# Editing a nanobody against L-malyl-CoA/beta-methylmalyl-CoA lyase

The target is L-malyl-CoA/beta-methylmalyl-CoA lyase (citE1) from Haloarcula marismortui.

Target sequence: MTRLCRTFQTAPAAIPNDNSAKFLVSGLTSKGFQAPDWLVPDIEDGTAPSMKDEAVDNIIEHIPDHADDFAGDILPRVEWAYDDANARERGIEQVTRLAEAVGEELDGFVFPKVGRLDDVRDAAGVIADAERDAGLPEGTLEMAIILETAPGRSDLREICQYATDSRLSGLVFGPVDYTAELGGRTLDGERPRWDGLLEALSNETSAADIVAIGGPFDQLFHERAGVTYYNAEGYADQVAYEATIGIDGSWSLHPKQTEQANRIHMPTVEEMERDLHKIESFNEAKREGTGAVVVDGQMVDEATYKNFANTVKTVRAIDETHPAQTEAYYDDDLLARARDVELIFG

Starting nanobody, numbered sequentially along the chain: QVQLVESGGGMVQPGGSLRLSCAASGFTFSSYEMSWVRRAPGKGPEWVSTISSSGGSTSYADSVKGRFTISRDNAKNTLYLQMNSLKPEDTALYYCARGFKTYWSGTLRYGMDVWGQGTQVTVSS

Backbone model:
Amino acid sequence: MTRLCRTFQTAPAAIPNDNSAKFLVSGLTSKGFQAPDWLVPDIEDGTAPSMKDEAVDNIIEHIPDHADDFAGDILPRVEWAYDDANARERGIEQVTRLAEAVGEELDGFVFPKVGRLDDVRDAAGVIADAERDAGLPEGTLEMAIILETAPGRSDLREICQYATDSRLSGLVFGPVDYTAELGGRTLDGERPRWDGLLEALSNETSAADIVAIGGPFDQLFHERAGVTYYNAEGYADQVAYEATIGIDGSWSLHPKQTEQANRIHMPTVEEMERDLHKIESFNEAKREGTGAVVVDGQMVDEATYKNFANTVKTVRAIDETHPAQTEAYYDDDLLARARDVELIFG
Amino acid sequence: QVQLVESGGGMVQPGGSLRLSCAASGFTFSSYEMSWVRRAPGKGPEWVSTISSSGGSTSYADSVKGRFTISRDNAKNTLYLQMNSLKPEDTALYYCARGFKTYWSGTLRYGMDVWGQGTQVTVSS
Repeated sequence: MTRLCRTFQTAPAAIPNDNSAKFLVSGLTSKGFQAPDWLVPDIEDGTAPSMKDEAVDNIIEHIPDHADDFAGDILPRVEWAYDDANARERGIEQVTRLAEAVGEELDGFVFPKVGRLDDVRDAAGVIADAERDAGLPEGTLEMAIILETAPGRSDLREICQYATDSRLSGLVFGPVDYTAELGGRTLDGERPRWDGLLEALSNETSAADIVAIGGPFDQLFHERAGVTYYNAEGYADQVAYEATIGIDGSWSLHPKQTEQANRIHMPTVEEMERDLHKIESFNEAKREGTGAVVVDGQMVDEATYKNFANTVKTVRAIDETHPAQTEAYYDDDLLARARDVELIFG
Repeated sequence: QVQLVESGGGMVQPGGSLRLSCAASGFTFSSYEMSWVRRAPGKGPEWVSTISSSGGSTSYADSVKGRFTISRDNAKNTLYLQMNSLKPEDTALYYCARGFKTYWSGTLRYGMDVWGQGTQVTVSS
């Protein structure tokens, strides 16, 4: 069973403002379709170097006030880098402090700039040590990593295989740092697409039953004649592409992107009607002793049934976490069918 | 439902004055910066003015400085634009727009995410 993560919303844990926790608190108090599946309080690239300690302080101060009302999961992004001992030392301190102070309210941590498998194991060890020091049960805190280094890409398969027996639950693509490490360039406004990497990420994470998350979309705005406005269609295009190739979730830089990605990653009403009909027809045929059935021109057997069941399982996972979203998205009758239908195979 | 509704447009002679209003609903108005944007016939949108969430800070396009005044009443959820010394080139459809902020790559980025349907201002000689 893959963990639910349609949206990976980063929010700077501190900004240079009288209300330095503004975006953190905005994320923690998000409602409806603006509520992410994963909120990522960002100590790393989202927070200025001089404000890292304040970022940790803000997380400790604000998480307890909001965690009970936040339906999704909370995984801070700490400092780390496979090739920077000082970054690793600061990350260790951040994980240790956060696990001790608010570890019961957190769901895990996100580690950026990981290297080969051994570096991933080291990061997991930091969480394990912090759990022990904080008196938390082993395995309480999950780990996600950002795949954004050449060594990390080289060990992608080994890292995913490691996940099957570890706290590693997700891999996130970081295109900016990855491009920079490879010496890539933007020529004439053309950005690297990295479609081959995204396909490999989808494949290897699926083989390990963990989540794959696409990279951020930083062309946030259009500018025209001195007016700057939100680039809704650009983000929608990227999220749709990610969904079509089997990427489980999308990186969001703001609740508005989160709303778009949450909706795009929902099974559509049409998909849900179609797949429920096939499941219901098969279940009826099996009760009557019929061995196979054709529904809308398609043979339904155990293998194809599981594909239709995945749609229902996805909706049930969203419904368990965010019933307000499913109740707003599907009509009552359709949602009741999804909640109630027996999944014979799956 | 987030909604912005402009009013107060009309026809006026050069040198005249108009006051535009924008009624906001469906969000916490006092938490957002607000802007006026205009679109002249056959042209793209042009930023006119922005006011901070508290109303303490305002900014204007060079083409309207000294003639237009943006203000807001947070108790009434209403944005205003007082337009004086109007010129034929001020003829446009005027929109109010809600500010949209995000923090990325170490900087605070600003744009607009919600617009009204606009109110027509026509300045004819």

Nothing here has been measured: all structures and effects on binding are computed predictions.

## 1. K101E/T102Y/W104Y

Problem. In the binder's CDR3 loop, K101 lies near the like-charged target K22, and its backbone hydrogen-bonds to target H254. T102 packs against target F221 and H254 and hydrogen-bonds to the L253 backbone. W104 rests on target P216, D218 and L253. Is K101E/T102Y/W104Y likely to gain or lose affinity?

Solution. It is predicted to lose a little, so the starting design remains the reference, the best so far. E101 forms a salt bridge with target K22. Y102 adds target L220 but drops the hydrogen bond, Y104 loses target P216, and two framework contacts disappear. These losses may outweigh the improved charge pairing.

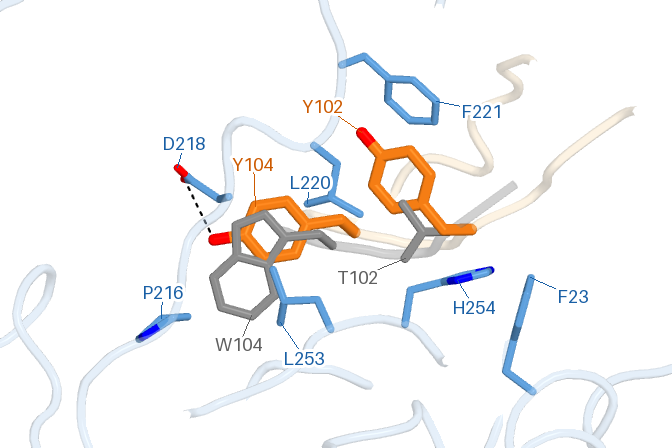
T102Y and W104Y, with old side chains gray, new ones orange, and target residues including P216, L220 and L253 blue. In every panel, a dashed line is a polar contact in that particular model; the description keeps to bonds found in a majority of the models.

## 2. T102L/R109T

Problem. Binder T102 hydrogen-bonds to the target backbone, and both it and CDR3 residue R109 lean on target F221. Does T102L/R109T help, hurt or make no difference?

Solution. It hurts predicted binding badly. The binder cannot be placed reliably, so there are no new contacts to interpret, and neither edit can be blamed alone.

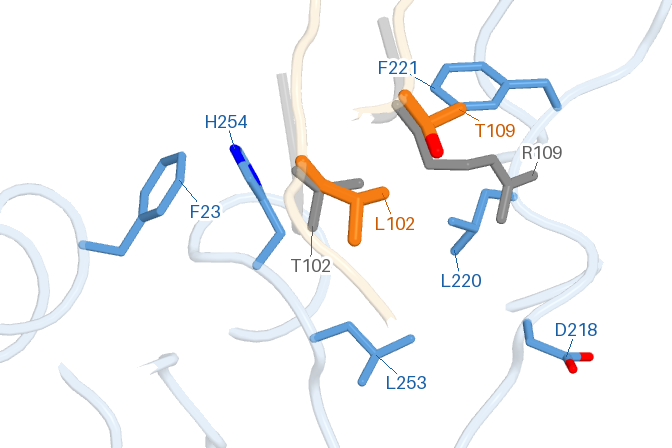
T102L and R109T, with target L220, F221, L253 and H254.

## 3. W104Y/T107R/R109H

Problem. Within CDR3, W104 covers target P216, D218 and L253, T107 has no stable partner, and R109 meets target F221. In which direction does W104Y/T107R/R109H move binding?

Solution. Slightly downward, in the prediction. Y104 exchanges target P216 for L220, H109 keeps target F221, and R107 finds no partner. The contacts offer no clear cause.

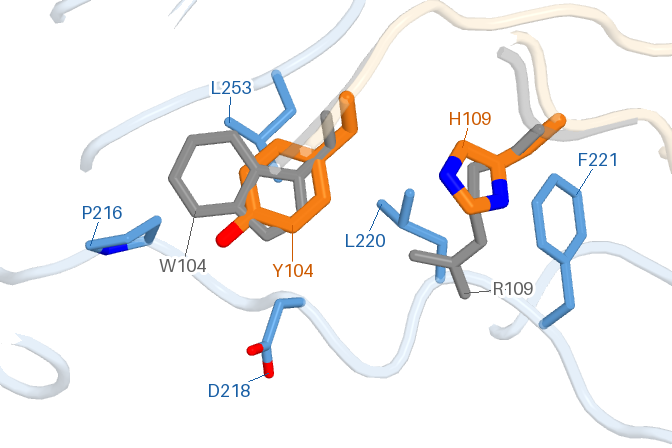
W104Y and R109H, with target P216, D218, L220 and F221.

## 4. Y103W/W104Y

Problem. Binder Y103 occupies a hydrophobic patch formed by target P12, I15, P16 and F23, while its neighbor W104 lies on target P216, D218 and L253. What does Y103W/W104Y do to the interaction?

Solution. It tightens the modelled interaction, and this variant becomes the reference. W103 covers the same patch, and Y104 retains target D218 and L253. The larger ring at 103 may bury more nonpolar surface, but the two edits are not tested separately.

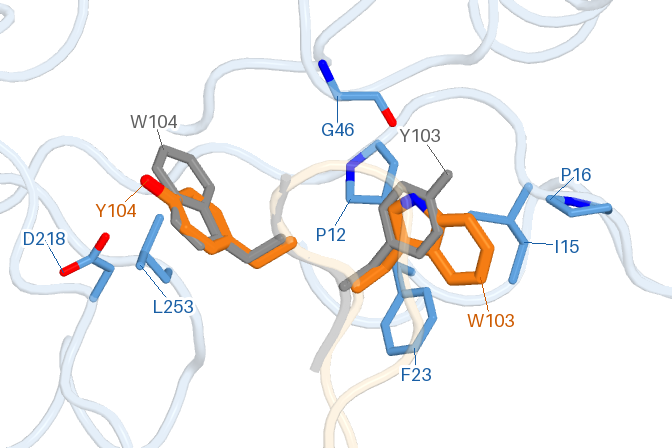
Y103W and W104Y, with target P12, I15, P16, F23, D218 and L253.

## 5. K101T/T102V/W103Y

Problem. In this reference, binder K101 grazes target F23 and H254, T102 rests on target H254, and W103 fills the hydrophobic patch. Does K101T/T102V/W103Y give a stronger binder, a weaker one or no change?

Solution. A stronger predicted binder. The new reference differs from the start by K101T/T102V/W104Y. T101 makes only light contact, V102 adds target L220, and the restored Y103 keeps the patch. Valine is about the size of threonine but nonpolar, which plausibly suits that leucine. Removing a positive charge near target K22 may also contribute.

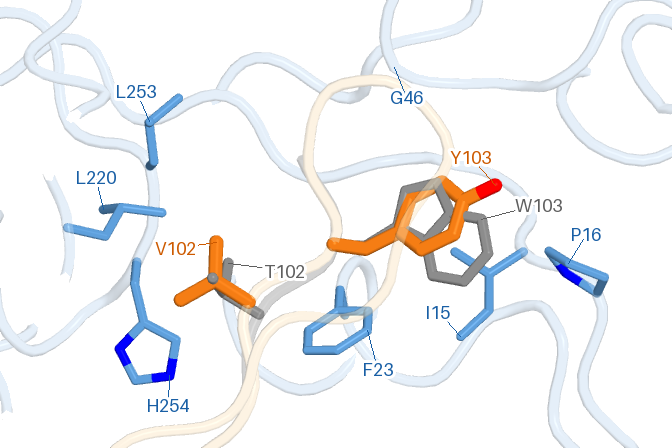
W103Y and T102V, with target I15, P16, F23, L220 and H254.

## 6. T101E/V102W/T107K

Problem. Binder T101 brushes target K22, F23 and H254, V102 sits against target L220 and H254, and T107 has no lasting contact. Assess whether T101E/V102W/T107K is likely to gain or lose affinity.

Solution. A large loss is predicted. E101 pairs with target K22 and W102 adds target F221, but binder R109 loses that same ring. Binder M112 also loses its packing against target V227 and its backbone hydrogen bond with target Y230. The bulky tryptophan may be displacing the rest of CDR3.

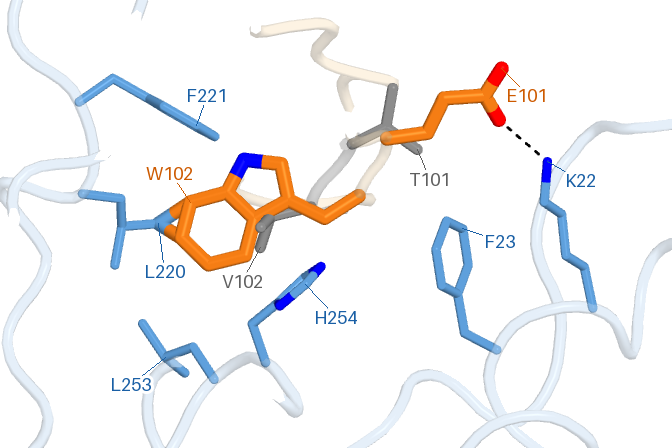
V102W and T101E, with target K22, L220, F221 and H254.

## 7. S105R/L108Y/G111A

Problem. In CDR3, S105 has no steady partner, L108 lies against target F23, and G111 skims target F221 and T228. Rate S105R/L108Y/G111A: helps, hurts or neutral?

Solution. It hurts computed binding severely. R105 grazes target V176, Y108 adds target I15 and P16, and A111 presses on target F221, T228 and Y230. Meanwhile binder F100 loses target F221, and binder V102 shifts from target L220 to F221. The added methyl at 111 may crowd a snug site, although any of the edits could contribute.

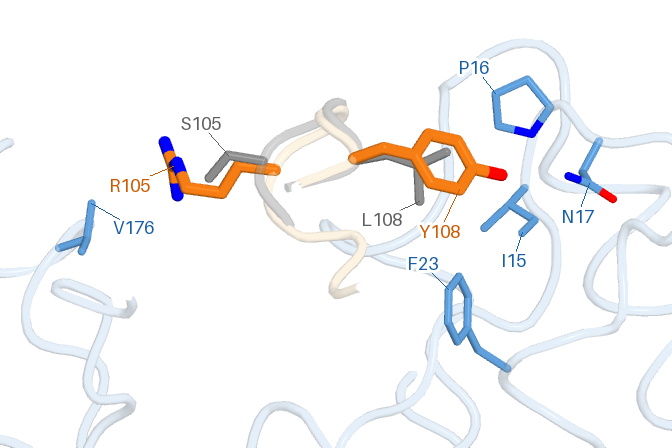
L108Y and S105R, with target I15, P16, F23 and V176.

## 8. T101E/S105R/L108I

Problem. Binder T101 lightly touches target K22, F23 and H254, S105 is unengaged, and L108 contacts target F23. Indicate the direction of any change in binding for T101E/S105R/L108I.

Solution. Probably downward, though the prediction is uncertain. Salt bridges join E101 to target K22 and R105 to target D45 and D177. However, I108 loses target F23, binder Y103 loses target P16, and binder F100 loses target K256. Salt bridges carry a cost in shed water and may not repay the lost packing.

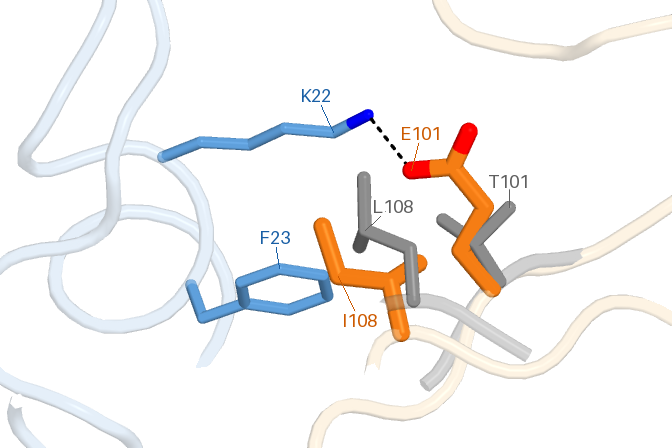
T101E and L108I, with target K22 and F23.

## 9. A75V/S105R

Problem. Neither A75 in the binder's framework nor S105 in CDR3 holds a contact with the target. Say what A75V/S105R does to the interaction.

Solution. Nothing notable: the predicted interaction holds, and the reference stays. V75 makes no contact, and R105 only brushes target D45 and V176. This suggests that S105R alone does not account for the setbacks in variants 7 and 8.

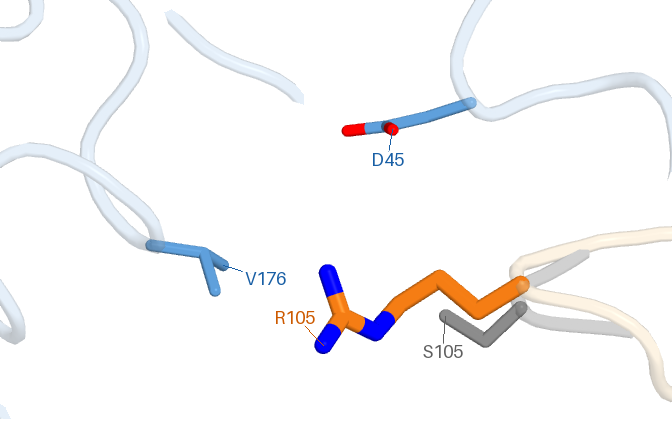
S105R, with target D45 and V176.

## 10. T101E/V102L/T107K

Problem. Binder T101 sits loosely by target K22, F23 and H254, V102 packs against target L220 and H254, and T107 is free. Sort T101E/V102L/T107K as stronger, weaker or unchanged.

Solution. Unchanged in predicted affinity, so the edits are not kept. E101 gains a salt bridge to target K22, L102 keeps valine's partners, and K107 stays free. Only position 102 distinguishes this from variant 6, which ties that large loss to tryptophan in place of leucine, probably through its bulk. Tolerance of leucine here also casts suspicion on R109T in variant 2, though the background differs.

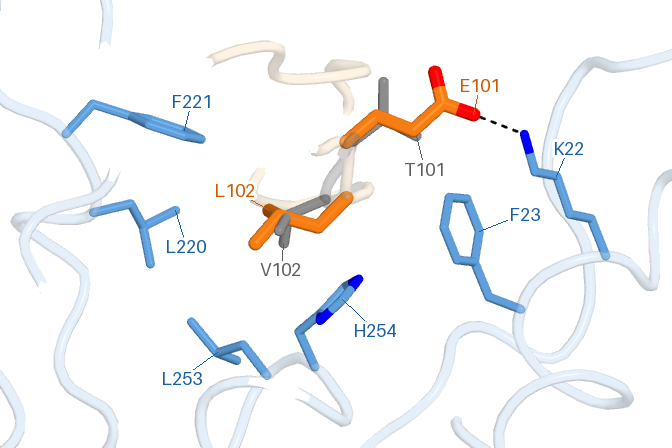
V102L and T101E, with target K22, L220 and H254.

## 11. S31R/Y32W/L108Y

Problem. In the binder's CDR1, S31 has no stable contact and Y32 just reaches target Q34. In CDR3, L108 rests on target F23. Is S31R/Y32W/L108Y likely to gain or lose affinity?

Solution. It is expected to gain, and becomes the reference. R31 hydrogen-bonds to target S26, including its backbone, and to S30, while W32 still only grazes target Q34. Y108 moves to target I15 and P16 and hydrogen-bonds to the P16 backbone. The longer donors at 31 and 108 plausibly reach oxygens that the old residues could not, outweighing a lost contact between binder M112 and target V227.

With L108Y present in an improved design and S105R apparently tolerated, G111A becomes the main suspect in variant 7.

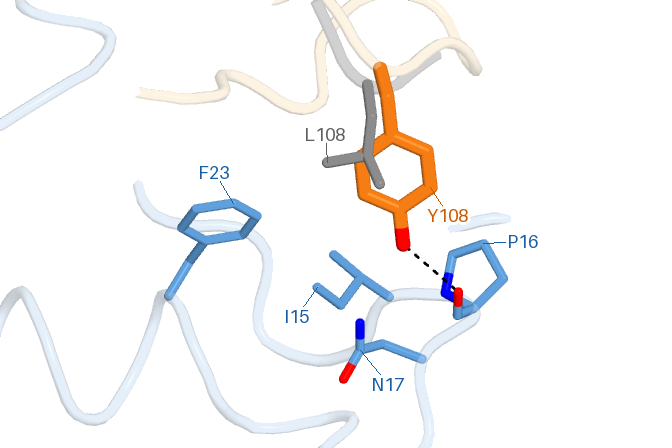
L108Y, with target I15, P16, N17 and F23.

## 12. S105K

Problem. Binder S105 still has no consistent contact with the target. Does S105K help, hurt or leave binding alone?

Solution. It is neutral in the prediction and is not carried forward. K105 skims target D45 and V176, as arginine does in variant 9. A flexible positive side chain that only approaches an acid probably stays largely in water and adds little.

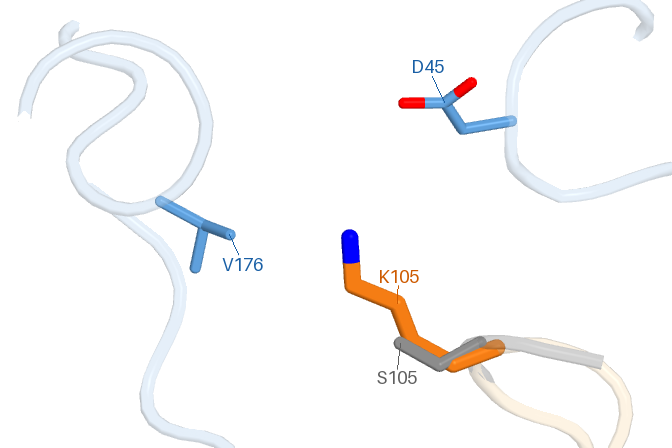
S105K, with target D45 and V176.

## 13. R109V/D113W

Problem. Binder R109 lies against target F221 and hydrogen-bonds to the D218 backbone. Near the end of CDR3, D113 packs against target Y230 and K256 and forms a salt bridge with that lysine. Which way does R109V/D113W move binding?

Solution. Steeply downward, by prediction, with no trustworthy bound arrangement. Valine cannot supply arginine's reach or side-chain hydrogen bond, and tryptophan replaces a complementary charge with bulk. Either edit, or both, could be responsible.

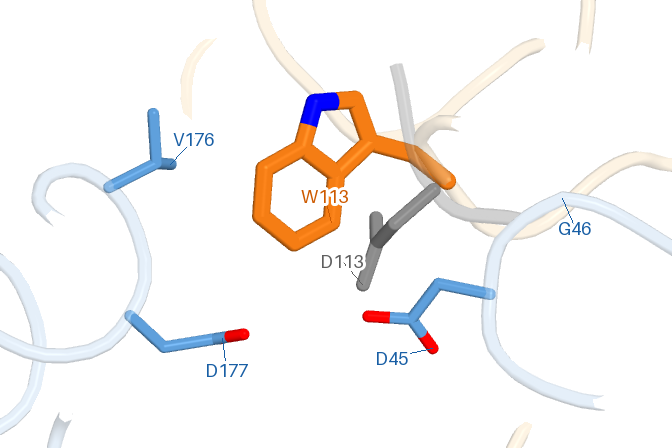
D113W, with the old binder laid onto the new pose and target D45, G46, V176 and D177 drawn.

## 14. P45R

Problem. P45 in the binder's framework rests against V227 in a target strand. What does P45R do to the interaction?

Solution. It tightens the predicted interaction and joins the reference. As a lone edit it earns the credit, yet R45 makes only glancing contact with target A225, V227 and Y229. A long polar side chain may suit this edge of the interface, but the contacts do not explain the gain.

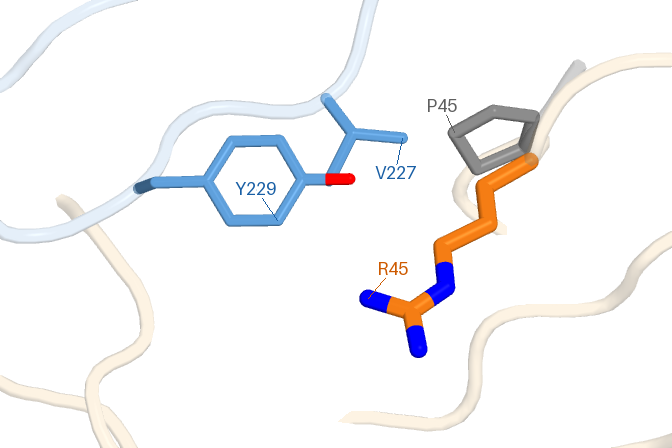
P45R, with target V227 and Y229.

## 15. L93V

Problem. L93 is a binder framework residue with no steady target contact. Does L93V make a stronger binder, a weaker one or no change?

Solution. No change is predicted, and the reference stands. V93 is likewise away from the target. Elsewhere, binder R45 gains a hydrogen bond to target Y229 while binder R109 loses its bond to target D218, shifts that may cancel or simply be minor.

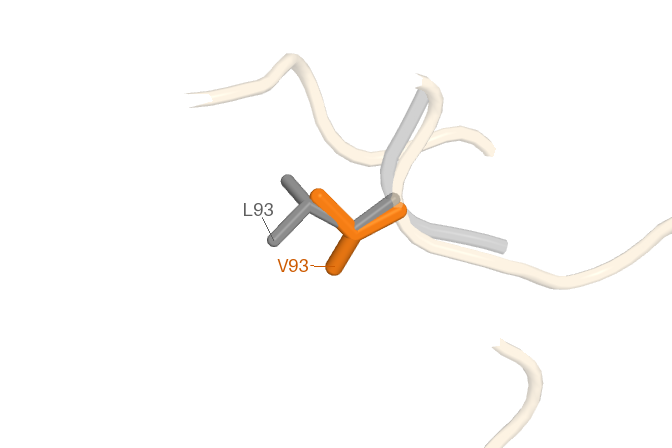
L93V, with no target residue close enough to draw.

## 16. R31Y

Problem. Binder R31 now hydrogen-bonds to S26, T29 and S30 along a target helix and also packs against that S26. Assess whether R31Y is likely to gain or lose affinity.

Solution. It is predicted to lose affinity, so R31 stays. Y31 merely brushes target T29, and the hydrogen bonds to the helix vanish. Arginine's flexible chain and multiple donors probably suit this cluster of hydroxyl groups better than a rigid ring with one donor.

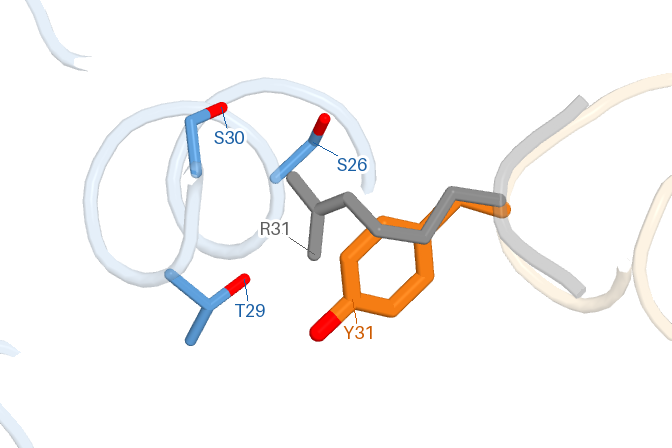
R31Y, with target S26, T29 and S30.

## 17. S71A/E89D

Problem. S71 and E89 lie in the binder's framework, and neither engages the target. Rate S71A/E89D: helps, hurts or neutral?

Solution. Neutral for modelled binding, so neither edit is kept. Both new residues remain off the interface, which probably explains the result, although some CDR1 contacts drop away and binder R45 gains a hydrogen bond to target Y229.

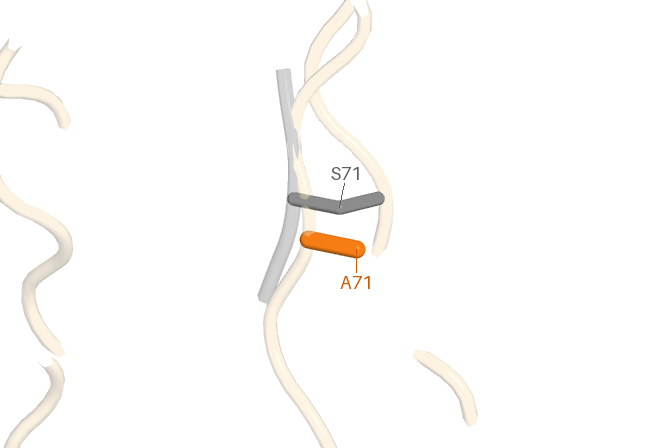
S71A, with no target residue near enough to show.

## What the target wants from a binder

The best design is variant 14, which carries S31R/Y32W/P45R/K101T/T102V/W104Y/L108Y. It is predicted to bind far better than the start, with a confidently modelled interface.

Final sequence: QVQLVESGGGMVQPGGSLRLSCAASGFTFSRWEMSWVRRAPGKGREWVSTISSSGGSTSYADSVKGRFTISRDNAKNTLYLQMNSLKPEDTALYYCARGFTVYYSGTYRYGMDVWGQGTQVTVSS

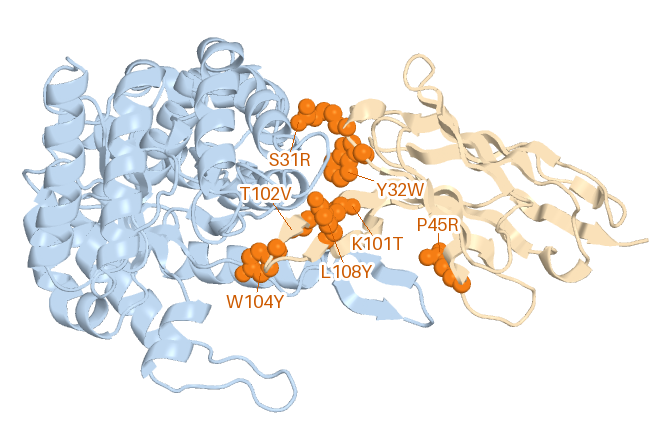
The final complex, with the target pale blue, the binder pale orange and side chains that differ from the start as orange spheres.

The predictions favor an interface carried by CDR3, with aromatic rings on largely nonpolar surfaces. Binder F100 sits among target F221, Y230, H254 and K256. Y103 covers the target's P12, I15, P16 and F23 patch, where tryptophan also fits, and Y104 rests on target D218 and L253. Binder position 102 suits a modest aliphatic residue, valine or leucine, against target L220 and H254.

Polar contacts surround this core. The best supported is binder R31 on the target helix at S26, T29 and S30. The favored design also bonds Y108 and R109 to the target backbone, pairs D113 with target K256 and E33 with target K22, and joins the M112 backbone to target T228 and Y230. Binder W32 adds packing against target H254 and K256. In the framework, W115 lies on target V227 and Y229, and arginine is preferred to proline at 45.

The predictions argue against tryptophan at binder position 102 and tyrosine at 31. Less directly, they favor keeping G111 and D113 and avoiding short, branched residues at 109. Added charges at 101, 105 and 107 bring no predicted gain in the variants tried, even where a new salt bridge forms.